# Designing a minibinder against a bacterial esterase

The target is a bacterial esterase, an enzyme that hydrolyses ester bonds, and the binder is a 64-residue miniprotein.

Target sequence: MKSQVLICHAYKSSPTENWYQHTASVLCERGYDARVLELPAPTAPSEKDWVECIKKAHISSRVSFIGHSLGARAILAYINQYKVKTERVVLVACPMFWEGVIETRPPLRAYTERMQDLDYAQIKNLVDRFDILHSTDDPLLPPRNAYFLKEQFAEKANLMLLDNYGHFDVDSVPEIEKLFS

Starting binder: HKVLIINDGMTLSDLEEMEEFVRKYFKKSSEEEREAFLKFLRRELAENEKRRKKKKKKKKGKKV

Backbone model:
Amino acid sequence: MKSQVLICHAYKSSPTENWYQHTASVLCERGYDARVLELPAPTAPSEKDWVECIKKAHISSRVSFIGHSLGARAILAYINQYKVKTERVVLVACPMFWEGVIETRPPLRAYTERMQDLDYAQIKNLVDRFDILHSTDDPLLPPRNAYFLKEQFAEKANLMLLDNYGHFDVDSVPEIEKLFS
Amino acid sequence: HKVLIINDGMTLSDLEEMEEFVRKYFKKSSEEEREAFLKFLRRELAENEKRRKKKKKKKKGKKV
Repeated sequence: MKSQVLICHAYKSSPTENWYQHTASVLCERGYDARVLELPAPTAPSEKDWVECIKKAHISSRVSFIGHSLGARAILAYINQYKVKTERVVLVACPMFWEGVIETRPPLRAYTERMQDLDYAQIKNLVDRFDILHSTDDPLLPPRNAYFLKEQFAEKANLMLLDNYGHFDVDSVPEIEKLFS
Repeated sequence: HKVLIINDGMTLSDLEEMEEFVRKYFKKSSEEEREAFLKFLRRELAENEKRRKKKKKKKKGKKV
């Protein structure tokens, strides 16, 4: 059975932006069933709809996820809600604290009002390993978002602090590609 | 890109490099935020040491 890799884009983004398709292509060349999901209503998202989109796309007993920002959050929600056994979760610039984010972004405030509470111990038990990527110069999310996740997932998690990626609105991230052999 | 990796393999000998990374690359962080991160690093080193000691005890316990 092929290992499936589902890539979830950020708030206000799409499958053809950023590093998503390039990463999927690299992983496909290596034998993964990798694809970028087109998540619904990216400018006014709901956790319920993003989670159900992931659920519909998830067809393999061997699955990994790569999420960017809100997409990373939706992955955690999917695993939490459906108790999904998962090989690897890659969390890229994942928001865990919303101060300074939602004050100027009403659709994200609406999203946060309906988010599920995450059971980190349950998620940790369901996932074999985590890779947490965060840029030291992220203009939106301070590093505490990333190290909070490291504290929750502890020995199962690699925290990778990188320079000069901003919020990862970039054309490629070789560090993600290297995580999949 | 420069990278700092924080995982269960890091030891006290890595601390100086980690502290230098924070000084050099946490450009948008306040002094308070940098100190909080350094506290986090020290906690992670302590947890890694605990896990190593636990593994040593498990290994010895298997031999009667």

The site on the esterase includes a strand running from A157 to L162, a helix bearing P143, R144, Y147, K150 and E151, and the loop around T136. The binder pairs its first strand with the target's strand and brings two helices and their connecting loop against the neighbouring surface.

All structures and outcomes here are computed, and none has been confirmed by experiment. Each mutant carries one or more swaps and is compared with the template, meaning the best design so far.

1. How does K28I fare against the starting design? It is predicted to fare better, and becomes the template. K28, in the binder loop between the helices, lies against target D137, whereas the isoleucine makes no steady contact. Binder F26 picks up target L162 and D163, while F21 loses its contacts and Y25 loses a hydrogen bond. These mixed changes do not explain the gain.

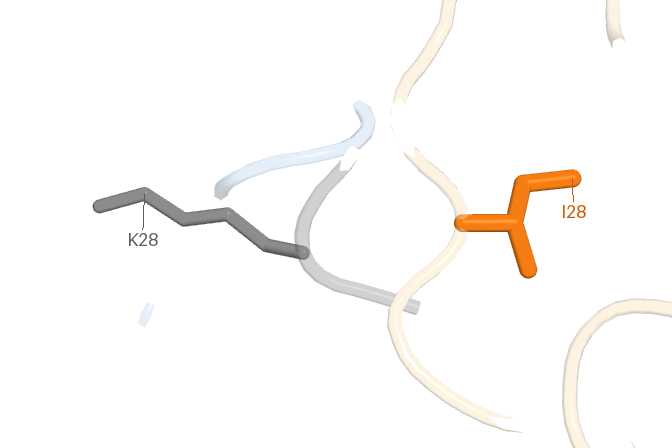
K28I, with the old binder laid onto the new pose, the old side chain gray and the new one orange; target residues, blue in these close-ups, are too distant to be drawn here. The close-ups each come from a single predicted structure, whose polar contacts are dashed; a bond that most other predictions lack is treated as absent in the text.

2. Would D8E make the complex more or less stable? About equally stable, in the model. Just past the binder's strand, either acid rests against target E155. The extra methylene brings no new partner, and the template keeps D8.

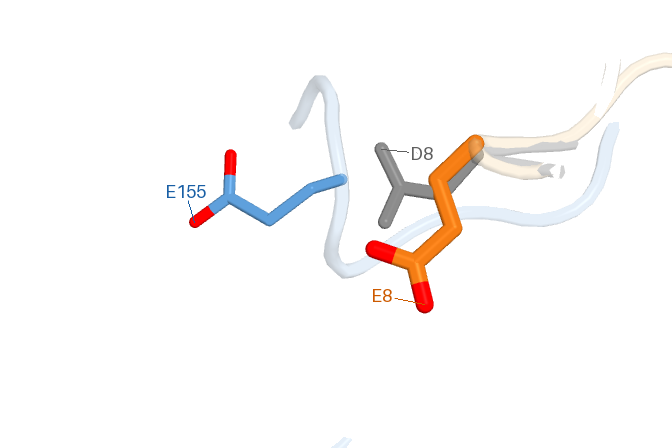
D8E beside target E155.

3. Do I6V and F26M together strengthen, weaken or preserve binding? They are predicted to strengthen it, and both join the template. In the binder's strand, V6 keeps the backbone hydrogen bond and side-chain contact that I6 makes with target L159. In the loop, M26 holds on to target T136 and L161 but trades L162 and D163 for P143. Binder F21 regains T136 and L161, and N7 hydrogen-bonds to target N158. Flexible methionine may fit this largely nonpolar patch better than a rigid ring, though neither swap is tested alone.

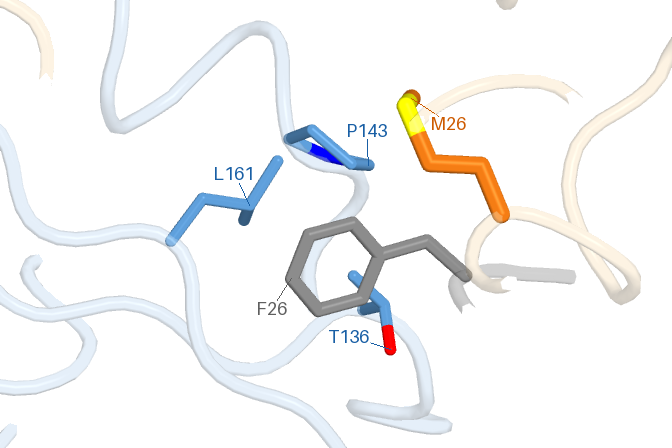
F26M with target T136, P143 and L161, the old binder laid onto the new pose.

4. Does D8E qualify as an improvement on this new template? It doesn't; predicted binding is flat. Both aspartate and glutamate now only graze target E155, which suggests that the length of this acid matters little.

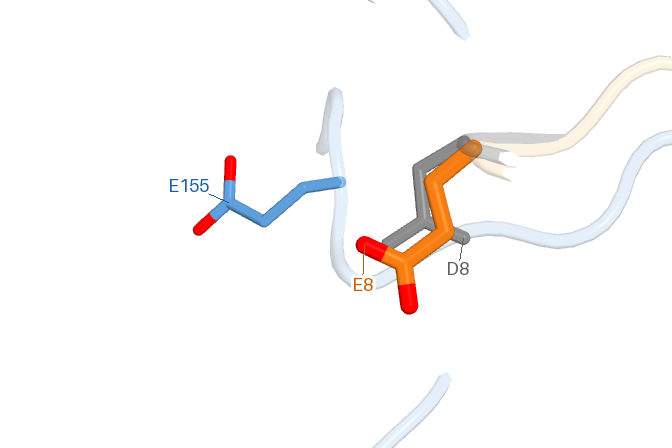
D8E and target E155.

5. How does the S29Y mutant compare with the template? It is predicted to fare about equally. The small serine in the binder's loop hardly reaches target P143. Tyrosine spreads over T136, P142 and P143 and hydrogen-bonds to the backbone of D138. Binder Y25 also settles against T136, but N7 loses its hydrogen bond to target N158. The added contact brings no clear net benefit, so S29 stays.

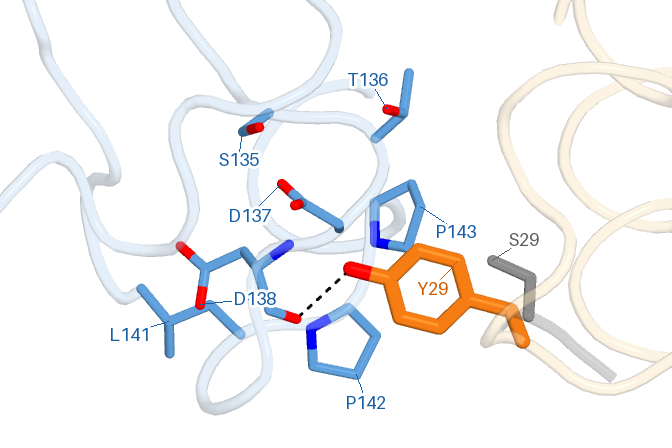
S29Y by target T136, D138, P142 and P143.

6. What would Y25W do to the stability of the complex? It is expected to lower it. Y25, in the binder's first helix, makes a backbone hydrogen bond to target T136 and lies against D163. Tryptophan gives up both and leans on T136 and P143, which binder M26 then stops touching. N7's hydrogen bond goes too. The larger ring seems to displace a useful neighbour.

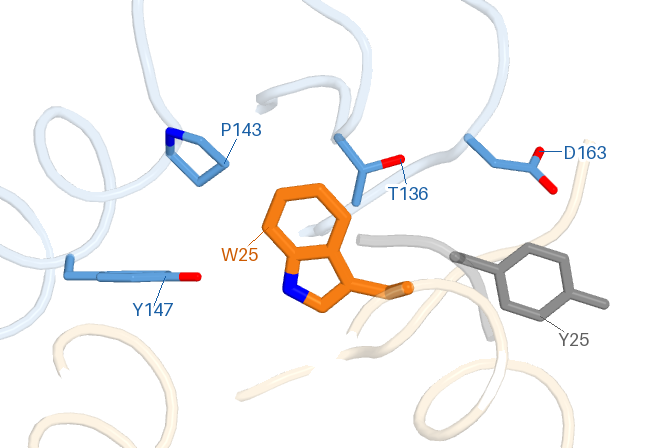
Y25W among target T136, P143, Y147 and D163.

7. What is the best estimate for V3M? Binding is preserved, by this estimate. Valine and methionine at this position in the binder's strand both cover target M160 and L162. The shorter hydrophobic side chain appears sufficient, and V3 stays.

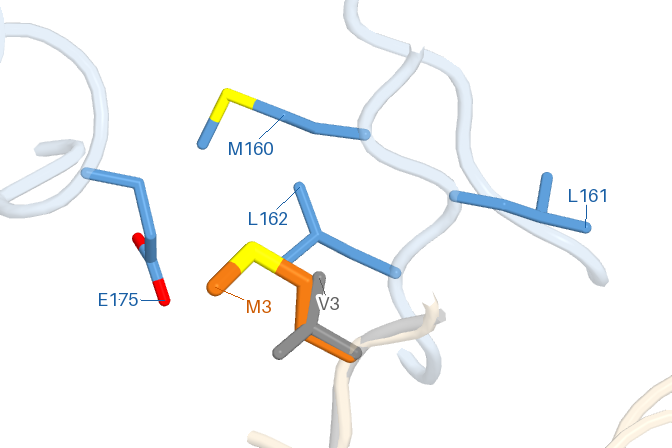
V3M next to target M160, L161 and L162.

8. Does combining S29Y with F37M count as a gain? It doesn't; predicted binding goes down. Y29 makes the same contacts as before. In the binder's second helix, M37 still meets target Y147 and L161, as the phenylalanine does, but binder M26 loses L161. Since S29Y alone is neutral, F37M is the likely cause. A broad aromatic ring may fill this space better and support the packing around it.

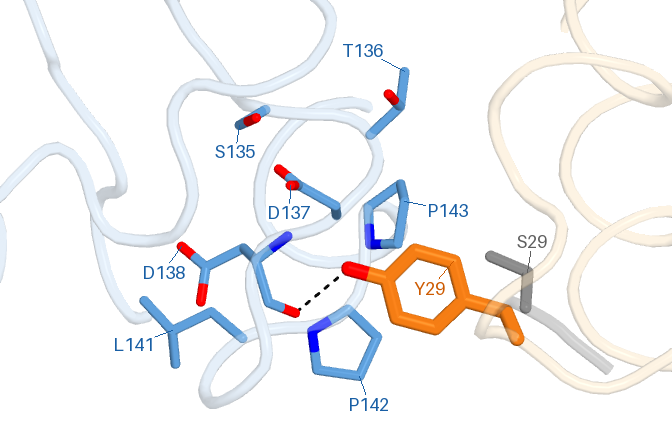
S29Y near target T136, D138, P142 and P143.

9. How does a mutant carrying Y25E, S29Y and E47R fare? About as well as the template, by the prediction, so it is set aside. E25 keeps the backbone hydrogen bond to target T136 but puts a negative charge near D163. Y29 takes its usual place, and R47, replacing a second-helix residue with no steady contact, only brushes target E151. Binder F37 gains target P143 and L159, while M26 loses L161 and N7 loses its hydrogen bond. Gains and losses may cancel.

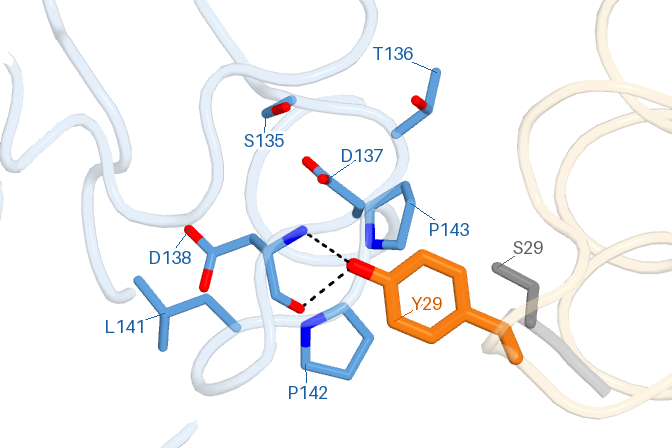
S29Y with the target segments S135 to D138 and L141 to P143.

10. Would the complex be more or less stable with E44Q? About equally stable, as modelled. E44, on the binder's second helix, forms a salt bridge with target K150. Glutamine stays against the lysine and hydrogen-bonds to it instead, so a neutral polar partner seems adequate. The template keeps E44.

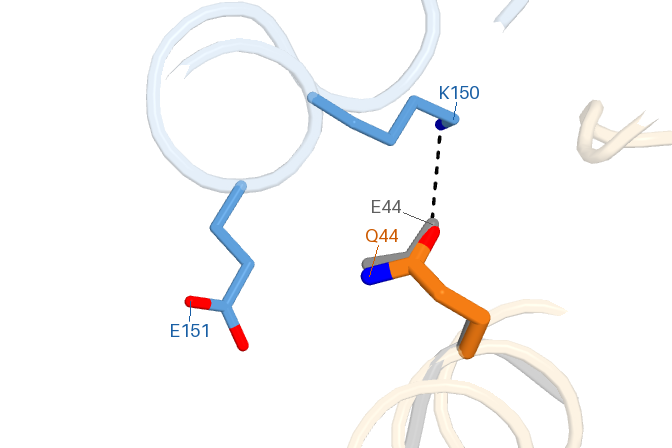
E44Q beside target K150 and E151.

11. Do Y25E, F37M and F40Y strengthen, weaken or preserve binding? They weaken it, by this estimate. E25 loses the hydrogen bond to target T136, and M37 shifts from Y147 toward T136 while keeping L161. On the binder's second helix, Y40 retains target Y147 and L159 but lacks the phenylalanine's contacts with K150 and E151. Binder F21 also comes away, although K27 and I28 now reach T136. The result fits the earlier suspicion about F37M, but the blame cannot be divided.

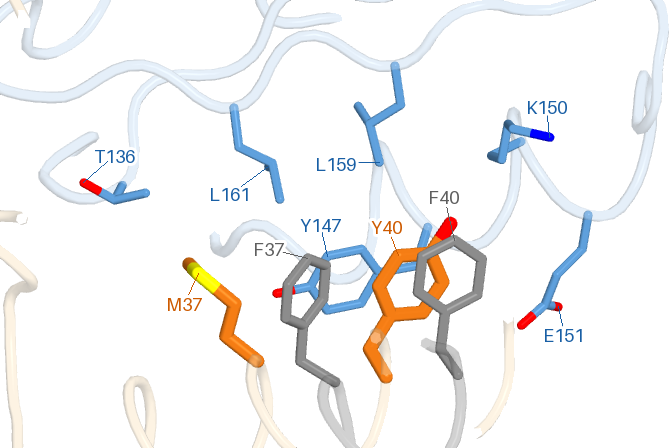
F40Y and F37M among target T136, Y147, K150, E151, L159 and L161.

12. Does F37V on its own qualify as an improvement? It doesn't; computed binding falls. Valine still touches target Y147 but falls short of L161, and binder M26 loses L161 as well. This single swap is the clearest evidence that position 37 needs enough bulk to span both target residues.

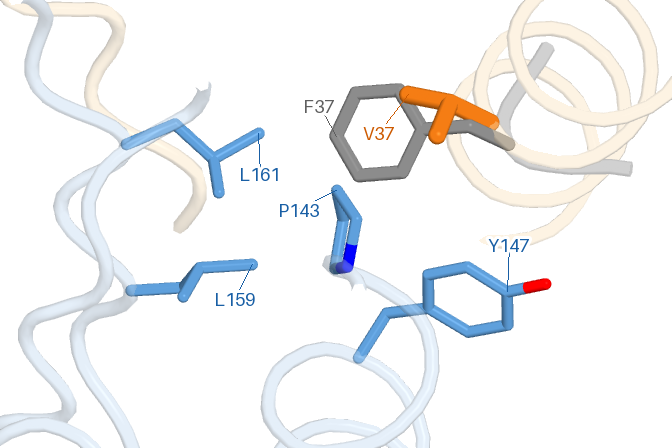
F37V with target P143, Y147, L159 and L161.

13. How does the M26I and F40L mutant compare? It is predicted to fare far worse. In the template, M26 covers target T136, P143 and L161, and F40 covers Y147, K150, E151 and L159. The mutant has no reliable placement on the target, so its contacts cannot be read. Both swaps stay hydrophobic, which suggests that shape matters at one or both positions.

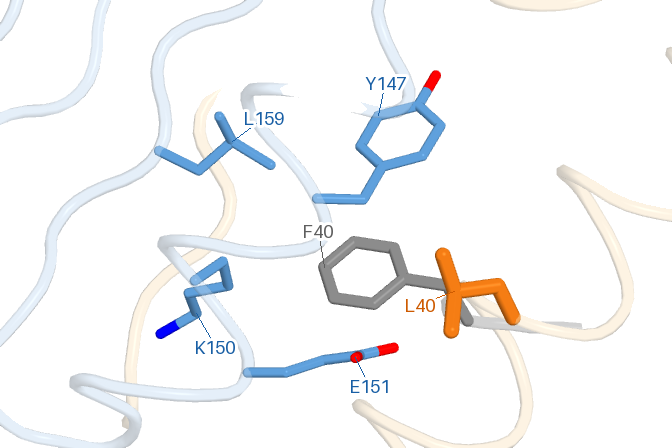
F40L by target Y147, K150, E151 and L159.

14. Would S29Y, A36G and E44D make the complex more or less stable? More stable, in the model, and all three enter the template. Y29 again covers target T136, P142 and P143 and bonds to the D138 backbone. In the second helix, G36 skims target Y147 just as alanine does, and the shorter D44 keeps the salt bridge to K150 without packing against it. New contacts join binder I5 to target M160, Y25 to T136 and E33 to P142. S29Y alone is neutral, so the gain presumably needs one or both of the other swaps.

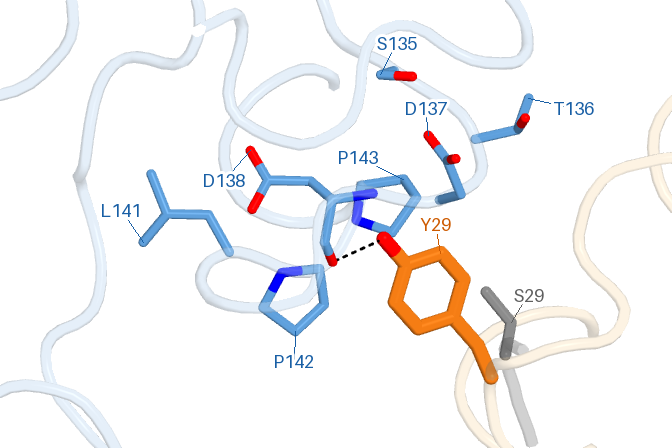
S29Y alongside target T136, D138, P142 and P143.

15. What is the estimate for D8L, Y25F and E33R together? Binding is predicted to weaken sharply. In the template, D8 rests on target E155, Y25 contacts T136 and D163, and E33 in the second helix forms a salt bridge with R144 and a hydrogen bond to its backbone. The mutant cannot be positioned with confidence. Placing arginine opposite R144 is a plausible cause, since it turns attraction into repulsion, but the other swaps may contribute.

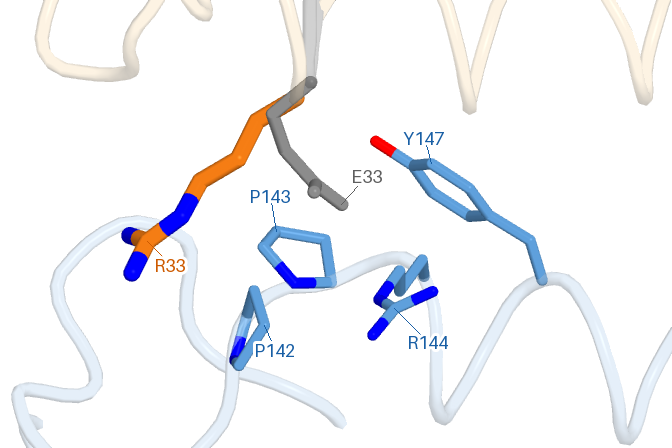
E33R with target P142, P143, R144 and Y147.

16. Does a mutant with I5F, I28N and D44E qualify as a gain? It doesn't; predicted binding drops steeply. F5 touches target M160 as isoleucine does, and E44 keeps the salt bridge to K150. N28 lacks the contact that I28 makes with D137 in this template. Binder H1 and N7 lose hydrogen bonds to target Y165 and N158, and M26 loses L161, while Y29 gains a bond to the T136 backbone. The losses are scattered, and no single swap can be blamed.

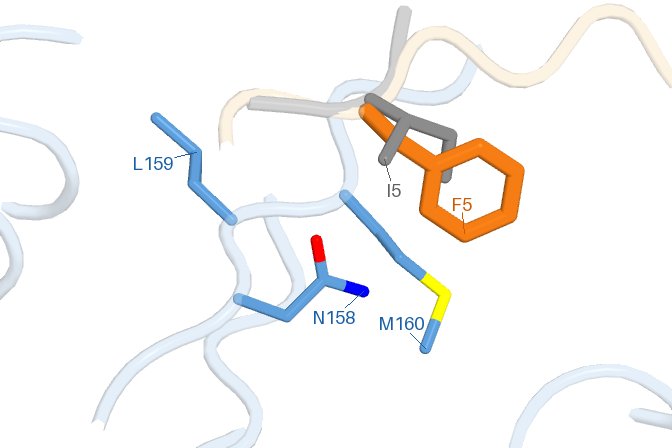
I5F next to target N158, L159 and M160.

The best design overall is mutant 14, which carries I6V, F26M, K28I, S29Y, A36G and E44D. It is predicted to bind far better than the starting design, with a confidently modelled interface.

Final binder: HKVLIVNDGMTLSDLEEMEEFVRKYMKIYSEEEREGFLKFLRRDLAENEKRRKKKKKKKKGKKV

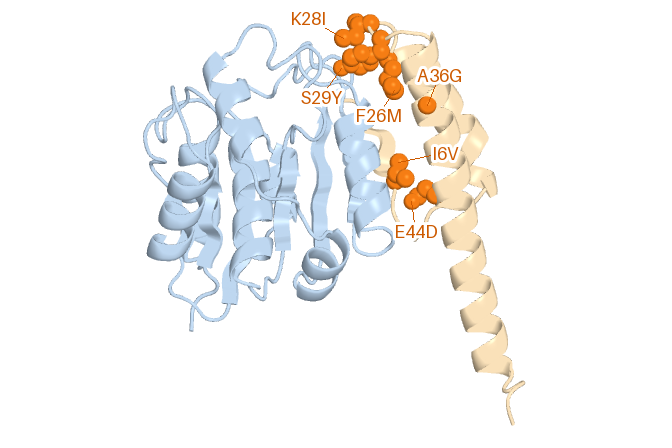
The final complex, with the target pale blue, the binder pale orange and the side chains that differ from the start as orange spheres.

So what does this esterase want from a binder? The predictions favor a strand whose backbone pairs with target L159, L161 and D163 through binder positions 6, 4 and 2, with modest hydrophobic side chains at 3 to 6. Beside it they favor a hydrophobic cluster of F21, M26, F37 and F40 over target T136, P143, Y147, L159 and L161. In the connecting loop, isoleucine is preferred to lysine at 28, while tyrosine at 29 appears in an improved design only with other swaps.

Around that cluster, the best model matches the target's charges, with E33 facing R144, R43 facing E151 and D44 facing K150, although neutral glutamine is tolerated at 44. The predictions argue against a smaller side chain at 37 and against tryptophan at 25. Less certainly, since these swaps come in groups, they also disfavor isoleucine at 26, replacing F40 and putting a positive charge at 33. Swaps that cost M26 its contact with target L161 deserve particular caution, as none of those mutants is predicted to improve on its template.